# An antibody Fv against a DUF4031 domain-containing protein

## The starting interface

The starting design was an antibody Fv that sat across a helix and neighbouring surfaces of a DUF4031 domain-containing protein from Alphaproteobacteria. All structures and binding effects described here were computed, not measured. Residues are numbered sequentially along each chain, without an antibody numbering scheme.

Target: MTVYIDNARRHYRGMRMCHMVADSTEELFAMVDLIGVDRKHIQFRGLAKEHFDVCAAMRDKALAAGAVPVSSREIVRIMQSRNSS

Starting design: VH: DVQLQESGPSLVKPSQTLSLTCSVTGDSIANDLWSWIRKFPGNRLEYMGFVLYKGKTRYNPSLKSRISITRDTSKNQYYLDLNSVTTEDTATYYCANLIKGYWGQGTLVTVSA VL: DIVLTQSPATLSVTPGNSVSLSCRASQSILDLLHWYQQKSHESPRLLIKYASELMSGIPSRFSGSGSGTDFTLSINSVETEDFGMYFCQQPSGFPTTFGGGTKLEIK

In silico complex, binder last:
């Protein structure tokens, strides 16, 4: 069971936003429940690009809770692997 | 100013439960991640675990059968219980918010017959 | 667990000179390394997050660099209040782990 999070430097409304993905929707939901992100903010549910956008403060909580830090390139590779499965 | 203060016994007998309190002032514990860390003789630091939003916890696998971390948001306190201690559990115990970099001063707990 | 190895164990310096402290990780942790200072009988003090981000209130003579497995804390023109223990922490893998520390002492 693995959740992955990057350090993308994209700004949205004055915040740096990171992508958080997982091996499954269930794992992704378990992480956001744990760190206090509302499940309704999921993007592309059920598709290869399924993810959450989280701010730096939530990234810190996700890392502390056991999310695996990866590069943005690795996020793309993880998303692509969901297509091939 | 955020301050963390550990309290509890300084001496615990083997096989007993070590119980510590962290009192937090200057910030609410309700929506943040709060940890316990210990420093052994010889200066090795070991992360023990955290309590987070809604009381969710995660523990270092080396301790998971013996450790419990709980909180009381009405008192703005969180707690460590470590069961079945041995002399190898002698350490200085810290409460901390590692995300914000807040640490208590630590409390030495000696486990001795 | 991810092992952090700090060197040297002790570093003796005359105030006014500059020093560098090393922390090496057993695997890549990207930029996920934090530096702390702890003086005798005091709480640890977070100096730097994410290898190079200086915390508010920390003097600019402190700086951090590195990524992957090799990280450095630098102190330009060491002052007498800088003596004490320095340790690194990685938040990249659970459980978080700490280095063994470097003692900075007066020469």
């Amino acid at each position: 069971m693995t959740v992955y999070i990057d350090n993308a430097r994209r700004h949205y409304r004055g915040m740096r936003m990171c992508h958080m993905v997982a091996d499954s929707t269930e794992e992704l939901f378990a992480m956001v429940d744990l760190i206090g992100v509302d499940r309704k903010h999921i993007q592309f549910r059920g598709l290869a690009k399924e993810h959450f956008d989280v701010c730096a403060a939530m990234r810190d909580k996700a890392l502390a809770a056991g999310a695996v830090p990866v590069s943005s390139r690795e996020i793309v590779r993880i998303m692509q692997s969901r297509n091939s499965s | 100013d955020v301050q963390l203060q550990e309290s509890g016994p300084s001496l615990v007998k083997p096989s007993q439960t070590l119980s510590l309190t962290c009192s937090v002032t200057g910030d609410s514990i309700a929506n943040d991640l709060w940890s316990w860390i210990r420093k052994f003789p010889g200066n090795r630091l070991e992360y023990m675990g955290f309590v987070l939003y809604k009381g969710k916890t995660r523990y270092n696998p080396s301790l998971k059968s013996r450790i419990s971390i709980t909180r009381d948001t009405s008192k703005n306190q969180y707690y460590l219980d470590l069961n079945s201690v041995t002399t190898e559990d002698t350490a200085t115990y810290y409460c901390a918010n590692l995300i914000k970099g807040y640490w208590g001063q630590g409390t030495l707990v000696t486990v001795s017959a | 667990d991810i092992v952090l190895t700090q060197s040297p164990a002790t570093l003796s310096v005359t105030p006014g000179n500059s020093v560098s402290l090393s922390c090496r990780a057993s695997q890549s942790i990207l930029d996920l390394l934090h530096w702390y200072q702890q003086k005798s009988h005091e709480s640890p003090r977070l100096l730097i997050k994410y290898a190079s981000e200086l915390m508010s209130g920390i003097p600019s003579r402190f700086s951090g660099s590195g990524s992957g497995t090799d990280f450095t804390l630098s102190i330009n023109s060491v002052e007498t209040e800088d003596f004490g223990m320095y340790f690194c922490q990685q938040p990249s893998g659970f459980p978080t782990t700490f280095g063994g520390g470097t003692k900075l002492e007066i020469k």

Heavy-chain CDR-H2 covered target Leu34, Gly36, Ala64 and Ala65, while CDR-H1 and CDR-H3 reached target Lys61. Light-chain Lys49 formed a salt bridge and light-chain Tyr50 a hydrogen bond with target Asp60, and CDR-L1 lay against the target loop at Pro69 and Val70. Each mutant was built from, and compared with, the best design so far, termed the template.

## Around target Leu63, Ala64 and Ala65

Light-chain Leu32Tyr replaced a leucine that rested on target Leu63 and Pro69. With this replacement, the Fv was predicted to grip the target about as well as before, and the template stood. The tyrosine kept those contacts, reached target Asn7 and hydrogen-bonded to target Arg59, while light-chain Ser92 met target Pro69. The added contacts brought no evident benefit.

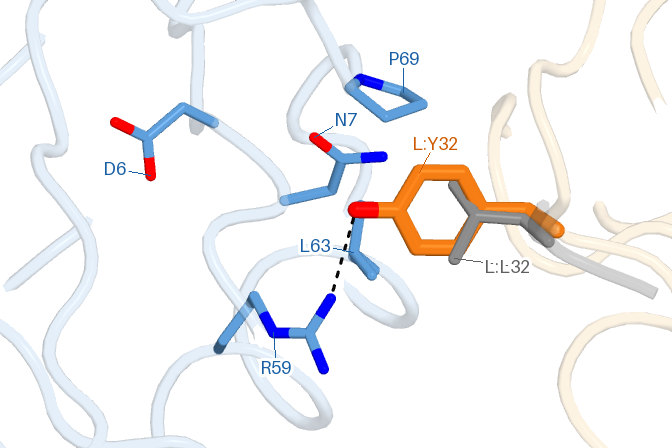
Light-chain Leu32Tyr near target Asn7, Arg59, Leu63 and Pro69, with the old side chain gray, the new one orange and target residues blue. Each close-up shows one of several predicted models, with close polar atoms joined by dashes; the text counts only contacts that most of the models share.

Heavy-chain Ile99Val/light-chain Pro91Ile altered an isoleucine lying on target Asp60 and Lys61 and a proline that grazed target Leu63. In the modelled complex, this mutant bound far less favorably than the template and was discarded. No reliable binding arrangement emerged. Removing the proline may have changed the shape of CDR-L3, but neither replacement was tested alone.

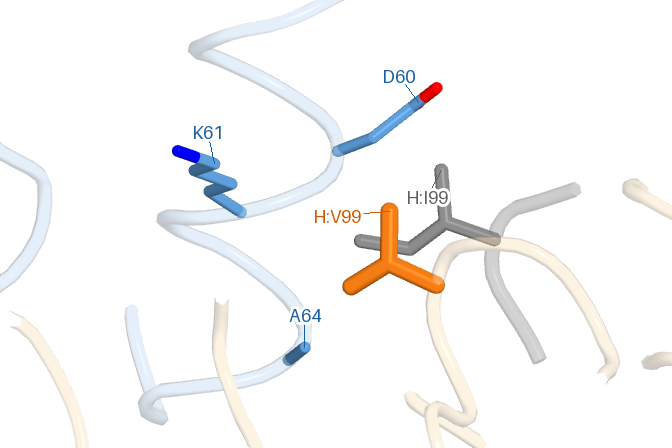
Heavy-chain Ile99Val beside target Asp60, Lys61 and Ala64.

Heavy-chain Phe50Ile removed an aromatic ring set against target Ala64 and Ala65. The mutant was predicted to bind far better and became the template. The isoleucine only brushed target Ala64, but its neighbours shifted: heavy-chain Leu33 moved from target Ala64 to Lys61, heavy-chain Leu52 met target Ala65, and heavy-chain Tyr53 formed a main-chain hydrogen bond with target Leu34. The smaller side chain probably let the surrounding loops settle more closely.

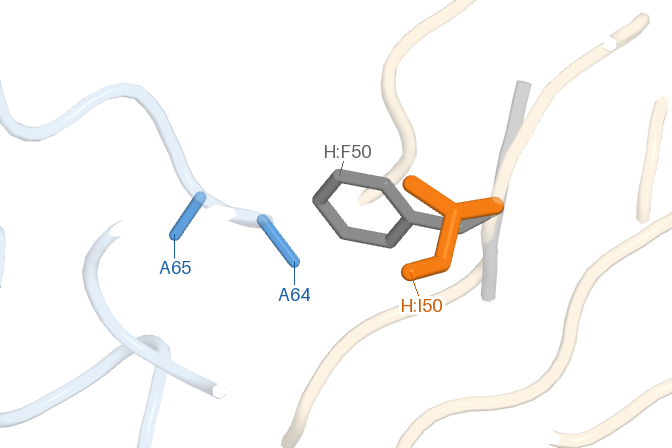
Heavy-chain Phe50Ile opposite target Ala64 and Ala65.

Heavy-chain Arg58Lys/light-chain Leu32Val changed an arginine that now touched target Ala65 and hydrogen-bonded to the Ala64 backbone, along with the leucine on target Leu63 and Pro69. Once both were introduced, the Fv became a tighter binder in the prediction, and the pair was carried forward. The lysine bonded to the backbone of target Ala65, and the valine retained only target Pro69. Heavy-chain Ile99 gained target Ala64, and light-chain Tyr50 settled against target Asp60 and Leu63. Smaller residues may again have eased the fit, although their separate contributions were unresolved.

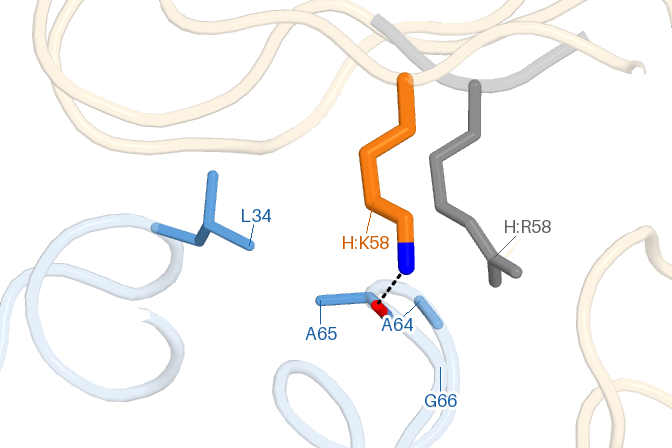
Heavy-chain Arg58Lys with target Leu34, Ala64, Ala65 and Gly66.

## The target loop at Pro69

Light-chain Leu30Trp/Val32Asn replaced residues that both touched target Pro69, the leucine also reaching Val70. With this pair, the modelled grip was about the same, and the template was retained. The tryptophan added target Asn7 to the leucine's contacts, and the asparagine hydrogen-bonded to that same residue. Losses may have offset these gains: heavy-chain Lys58 gave up its hydrogen bond, heavy-chain Ile99 left target Ala64, and light-chain Tyr50 left target Leu63.

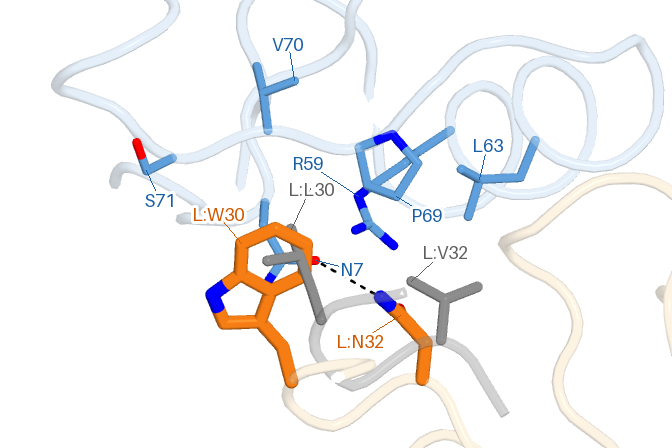
Light-chain Leu30Trp/Val32Asn near target Asn7, Pro69 and Val70.

Light-chain Ser92Asp put a negative charge where a serine touched target Pro69. In simulations, the mutant bound far less favorably than the template and was rejected. It could not be placed on the target with confidence. Plausibly, the carboxylate would have had to shed water against a largely nonpolar surface without a compensating partner.

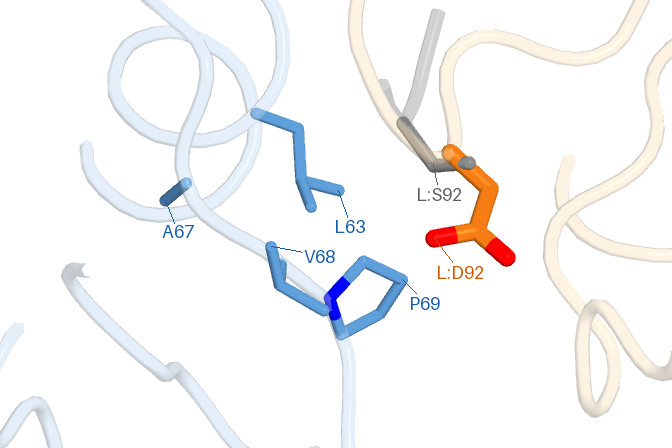
Light-chain Ser92Asp beside target Leu63, Ala67, Val68 and Pro69.

Light-chain Ser92Ala removed the hydroxyl from the same serine at target Pro69. This mutant was computed to bind better and was kept as the template. The alanine preserved the contact, and no others changed. Together with the aspartate result, this suggested a site suited to a small nonpolar group, which costs less to bury than a hydroxyl or a charge.

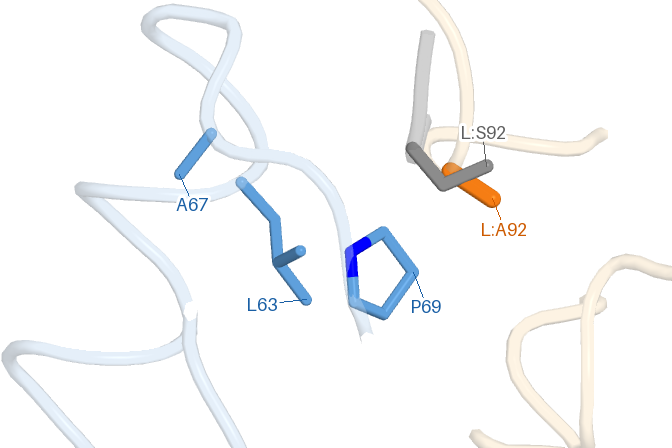
Light-chain Ser92Ala beside target Leu63, Ala67 and Pro69.

## The target patches at Leu34 and Asp60

Heavy-chain Tyr53Trp/Lys56Ile changed the tyrosine that lay over target Ile35 and Gly36 and a lysine resting on target Leu34. These replacements made the Fv a weaker predicted binder and were not adopted. Both new residues kept the old contacts, including the main-chain hydrogen bond, while light-chain Phe94 lost its contact with target Gly66. The contacts did not clearly explain the decline.

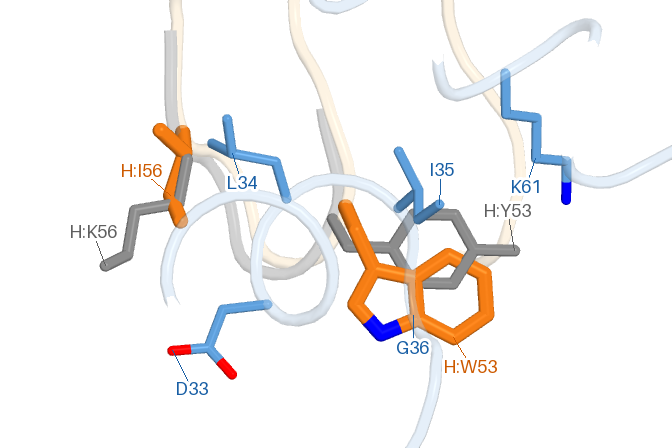
Heavy-chain Tyr53Trp/Lys56Ile along target Leu34, Ile35 and Gly36.

Light-chain Tyr50Gln replaced the tyrosine that hydrogen-bonded to target Asp60 and leaned on both Asp60 and Leu63. With glutamine, the Fv was expected to grip less well, so the tyrosine stayed. The hydrogen bond survived, but the packing disappeared, as did the contact of light-chain Phe94 with target Gly66. Light-chain Asp31 gained a hydrogen bond to target Asn7, and light-chain Glu53 a salt bridge to target Arg16. These polar interactions apparently could not make up for the ring.

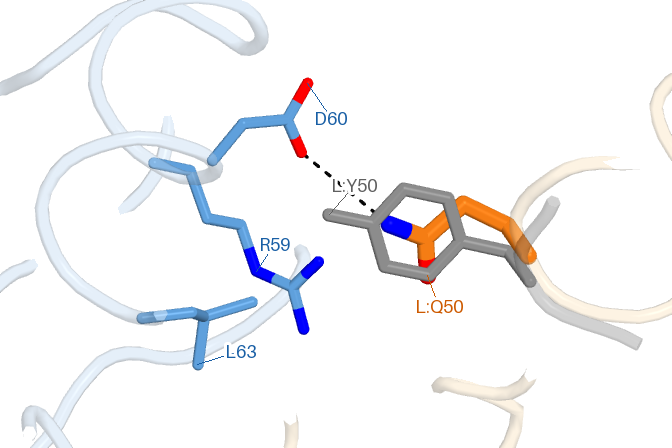
Light-chain Tyr50Gln facing target Arg59, Asp60 and Leu63.

Heavy-chain Asp32Leu/light-chain Val32Ile altered an aspartate that skimmed target Lys61 and the valine on target Pro69. The simulated mutant bound far less favorably than the template and was set aside. The leucine found no lasting contact, while the isoleucine reached target Leu63 and light-chain Tyr50 lost it. Crowding there or a disturbance of CDR-H1 was possible, but the contacts did not account for so large a loss.

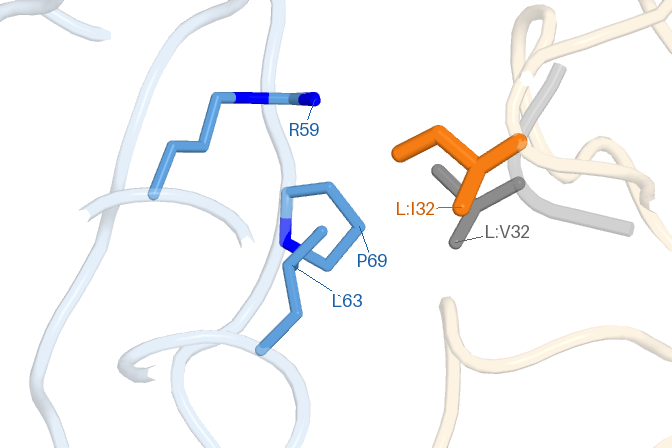
Light-chain Val32Ile near target Arg59, Leu63 and Pro69.

## The heavy-chain loops over target Ile35 and Lys61

Heavy-chain Tyr53Phe took the hydroxyl off the ring covering target Ile35 and Gly36. The prediction showed no real gain or loss, leaving the template unchanged. Phenylalanine kept these contacts and the main-chain bond to target Leu34, against which it now also rested. The hydroxyl therefore seemed dispensable.

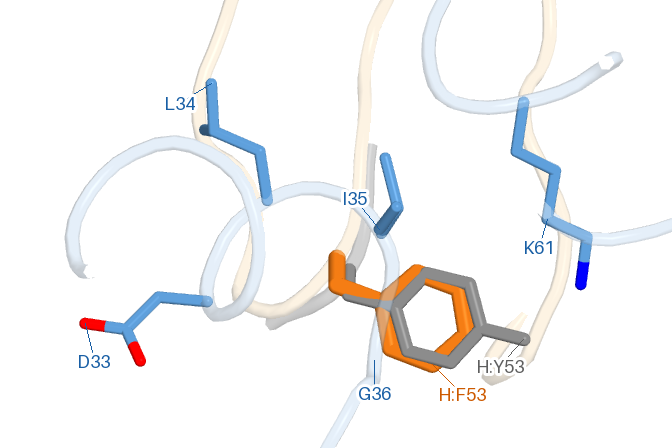
Heavy-chain Tyr53Phe over target Leu34, Ile35 and Gly36.

Heavy-chain Ile99Ala shortened the side chain spanning target Asp60, Lys61 and Ala64. The Fv became neither a tighter nor a weaker binder in the model, and isoleucine was retained. Alanine still touched target Asp60 and Lys61, and heavy-chain Ile50 took over target Ala64. Light-chain Glu53 paired with target Arg16, while light-chain Phe94 left target Gly66. This redistribution may have compensated for the missing bulk.

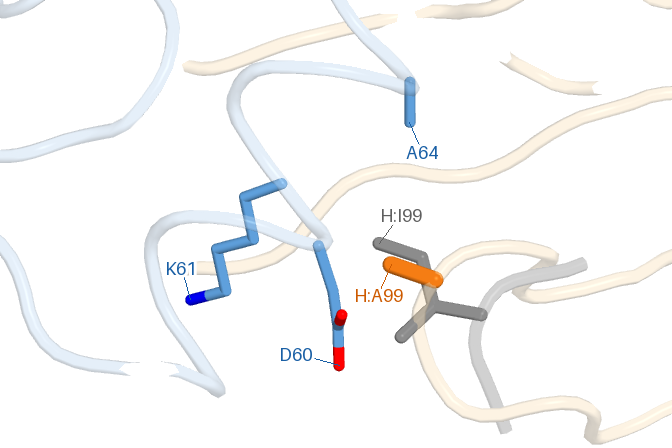
Heavy-chain Ile99Ala beside target Asp60, Lys61 and Ala64.

Heavy-chain Tyr53His substituted a smaller, more polar ring for the one on target Ile35 and Gly36. With histidine, the predicted grip was much the same, and the template remained. Its contacts matched those of phenylalanine, consistent with the main-chain bond mattering more than the character of the ring.

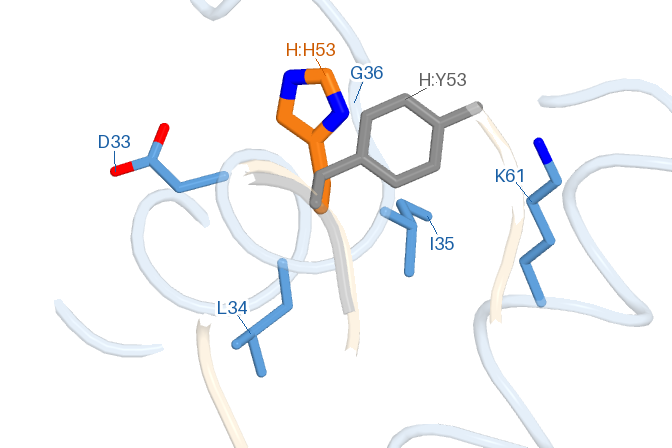
Heavy-chain Tyr53His over target Leu34, Ile35 and Gly36.

Heavy-chain Leu33His/light-chain Pro91Phe replaced the leucine on target Lys61 and the proline at the edge of target Leu63. In simulations, this mutant bound far less favorably and was dropped. Histidine stayed on target Lys61, phenylalanine reached target Ala64, and light-chain Asp31 bonded to target Asn7. However, heavy-chain Asn31 lost its backbone hydrogen bond to target Lys61, and light-chain Phe94 left target Gly66. Both mutants lacking the proline fared badly, suggesting a structural role, although each carried another replacement.

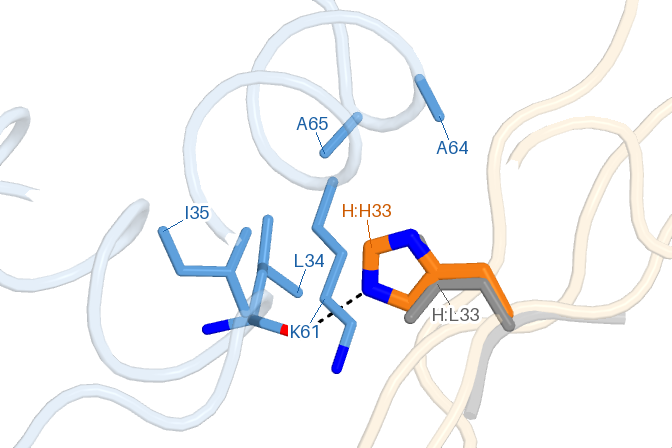
Heavy-chain Leu33His among target Leu34, Lys61, Ala64 and Ala65.

Heavy-chain Tyr53Leu exchanged the ring on target Ile35 and Gly36 for an aliphatic group. No appreciable gain or loss was predicted, and the template was kept. Leucine maintained the main-chain bond and touched target Leu34 and Ile35, though not Gly36, so a ring appeared unnecessary. Light-chain Phe94 again left target Gly66 without an evident penalty.

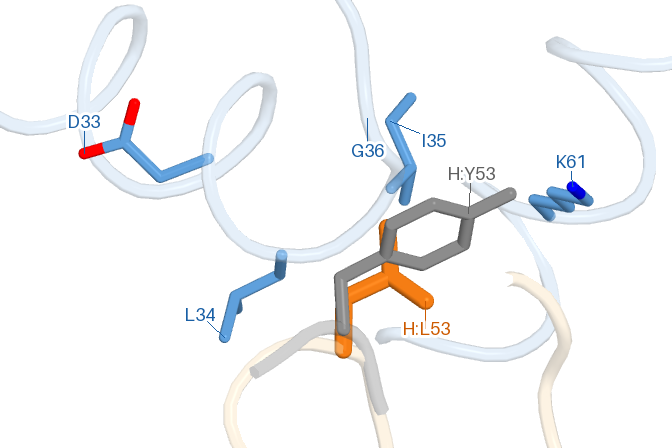
Heavy-chain Tyr53Leu near target Leu34, Ile35 and Gly36.

## The interface as a whole

The best design combined heavy-chain Phe50Ile/Arg58Lys with light-chain Leu32Val/Ser92Ala. It was predicted to bind far better than the starting Fv, with a confidently modelled interface.

Final design: VH: DVQLQESGPSLVKPSQTLSLTCSVTGDSIANDLWSWIRKFPGNRLEYMGIVLYKGKTKYNPSLKSRISITRDTSKNQYYLDLNSVTTEDTATYYCANLIKGYWGQGTLVTVSA VL: DIVLTQSPATLSVTPGNSVSLSCRASQSILDVLHWYQQKSHESPRLLIKYASELMSGIPSRFSGSGSGTDFTLSINSVETEDFGMYFCQQPAGFPTTFGGGTKLEIK

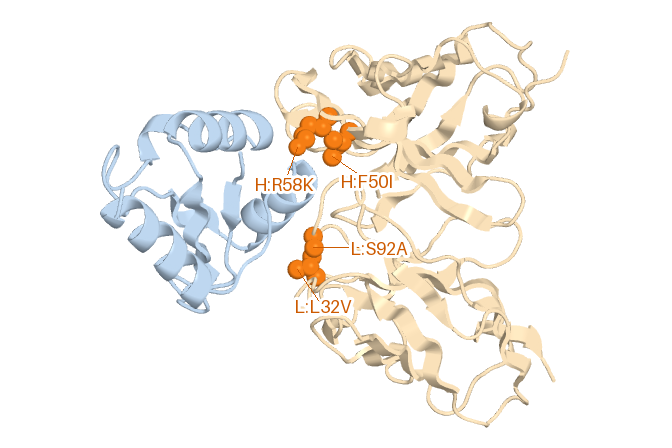
The final complex, with the target pale blue, the Fv pale orange and side chains that differ from the start shown as orange spheres.

The predictions favored compact side chains facing the target from Leu63 to Pro69: isoleucine over phenylalanine at heavy-chain position 50, alanine at light-chain position 92 and, as a pair, heavy-chain Lys58 and light-chain Val32. At target Asp60, they favored light-chain Tyr50, which supplied packing as well as a hydrogen bond beside the salt bridge from light-chain Lys49. Backbone hydrogen bonds at heavy-chain positions 31 and 53 completed the fit, with position 53 accepting tyrosine, phenylalanine, histidine or leucine, and heavy-chain position 99 tolerating alanine. The predictions argued against aspartate at light-chain position 92, against losing the ring of light-chain Tyr50 and, less certainly, against replacing light-chain Pro91 or heavy-chain Asp32.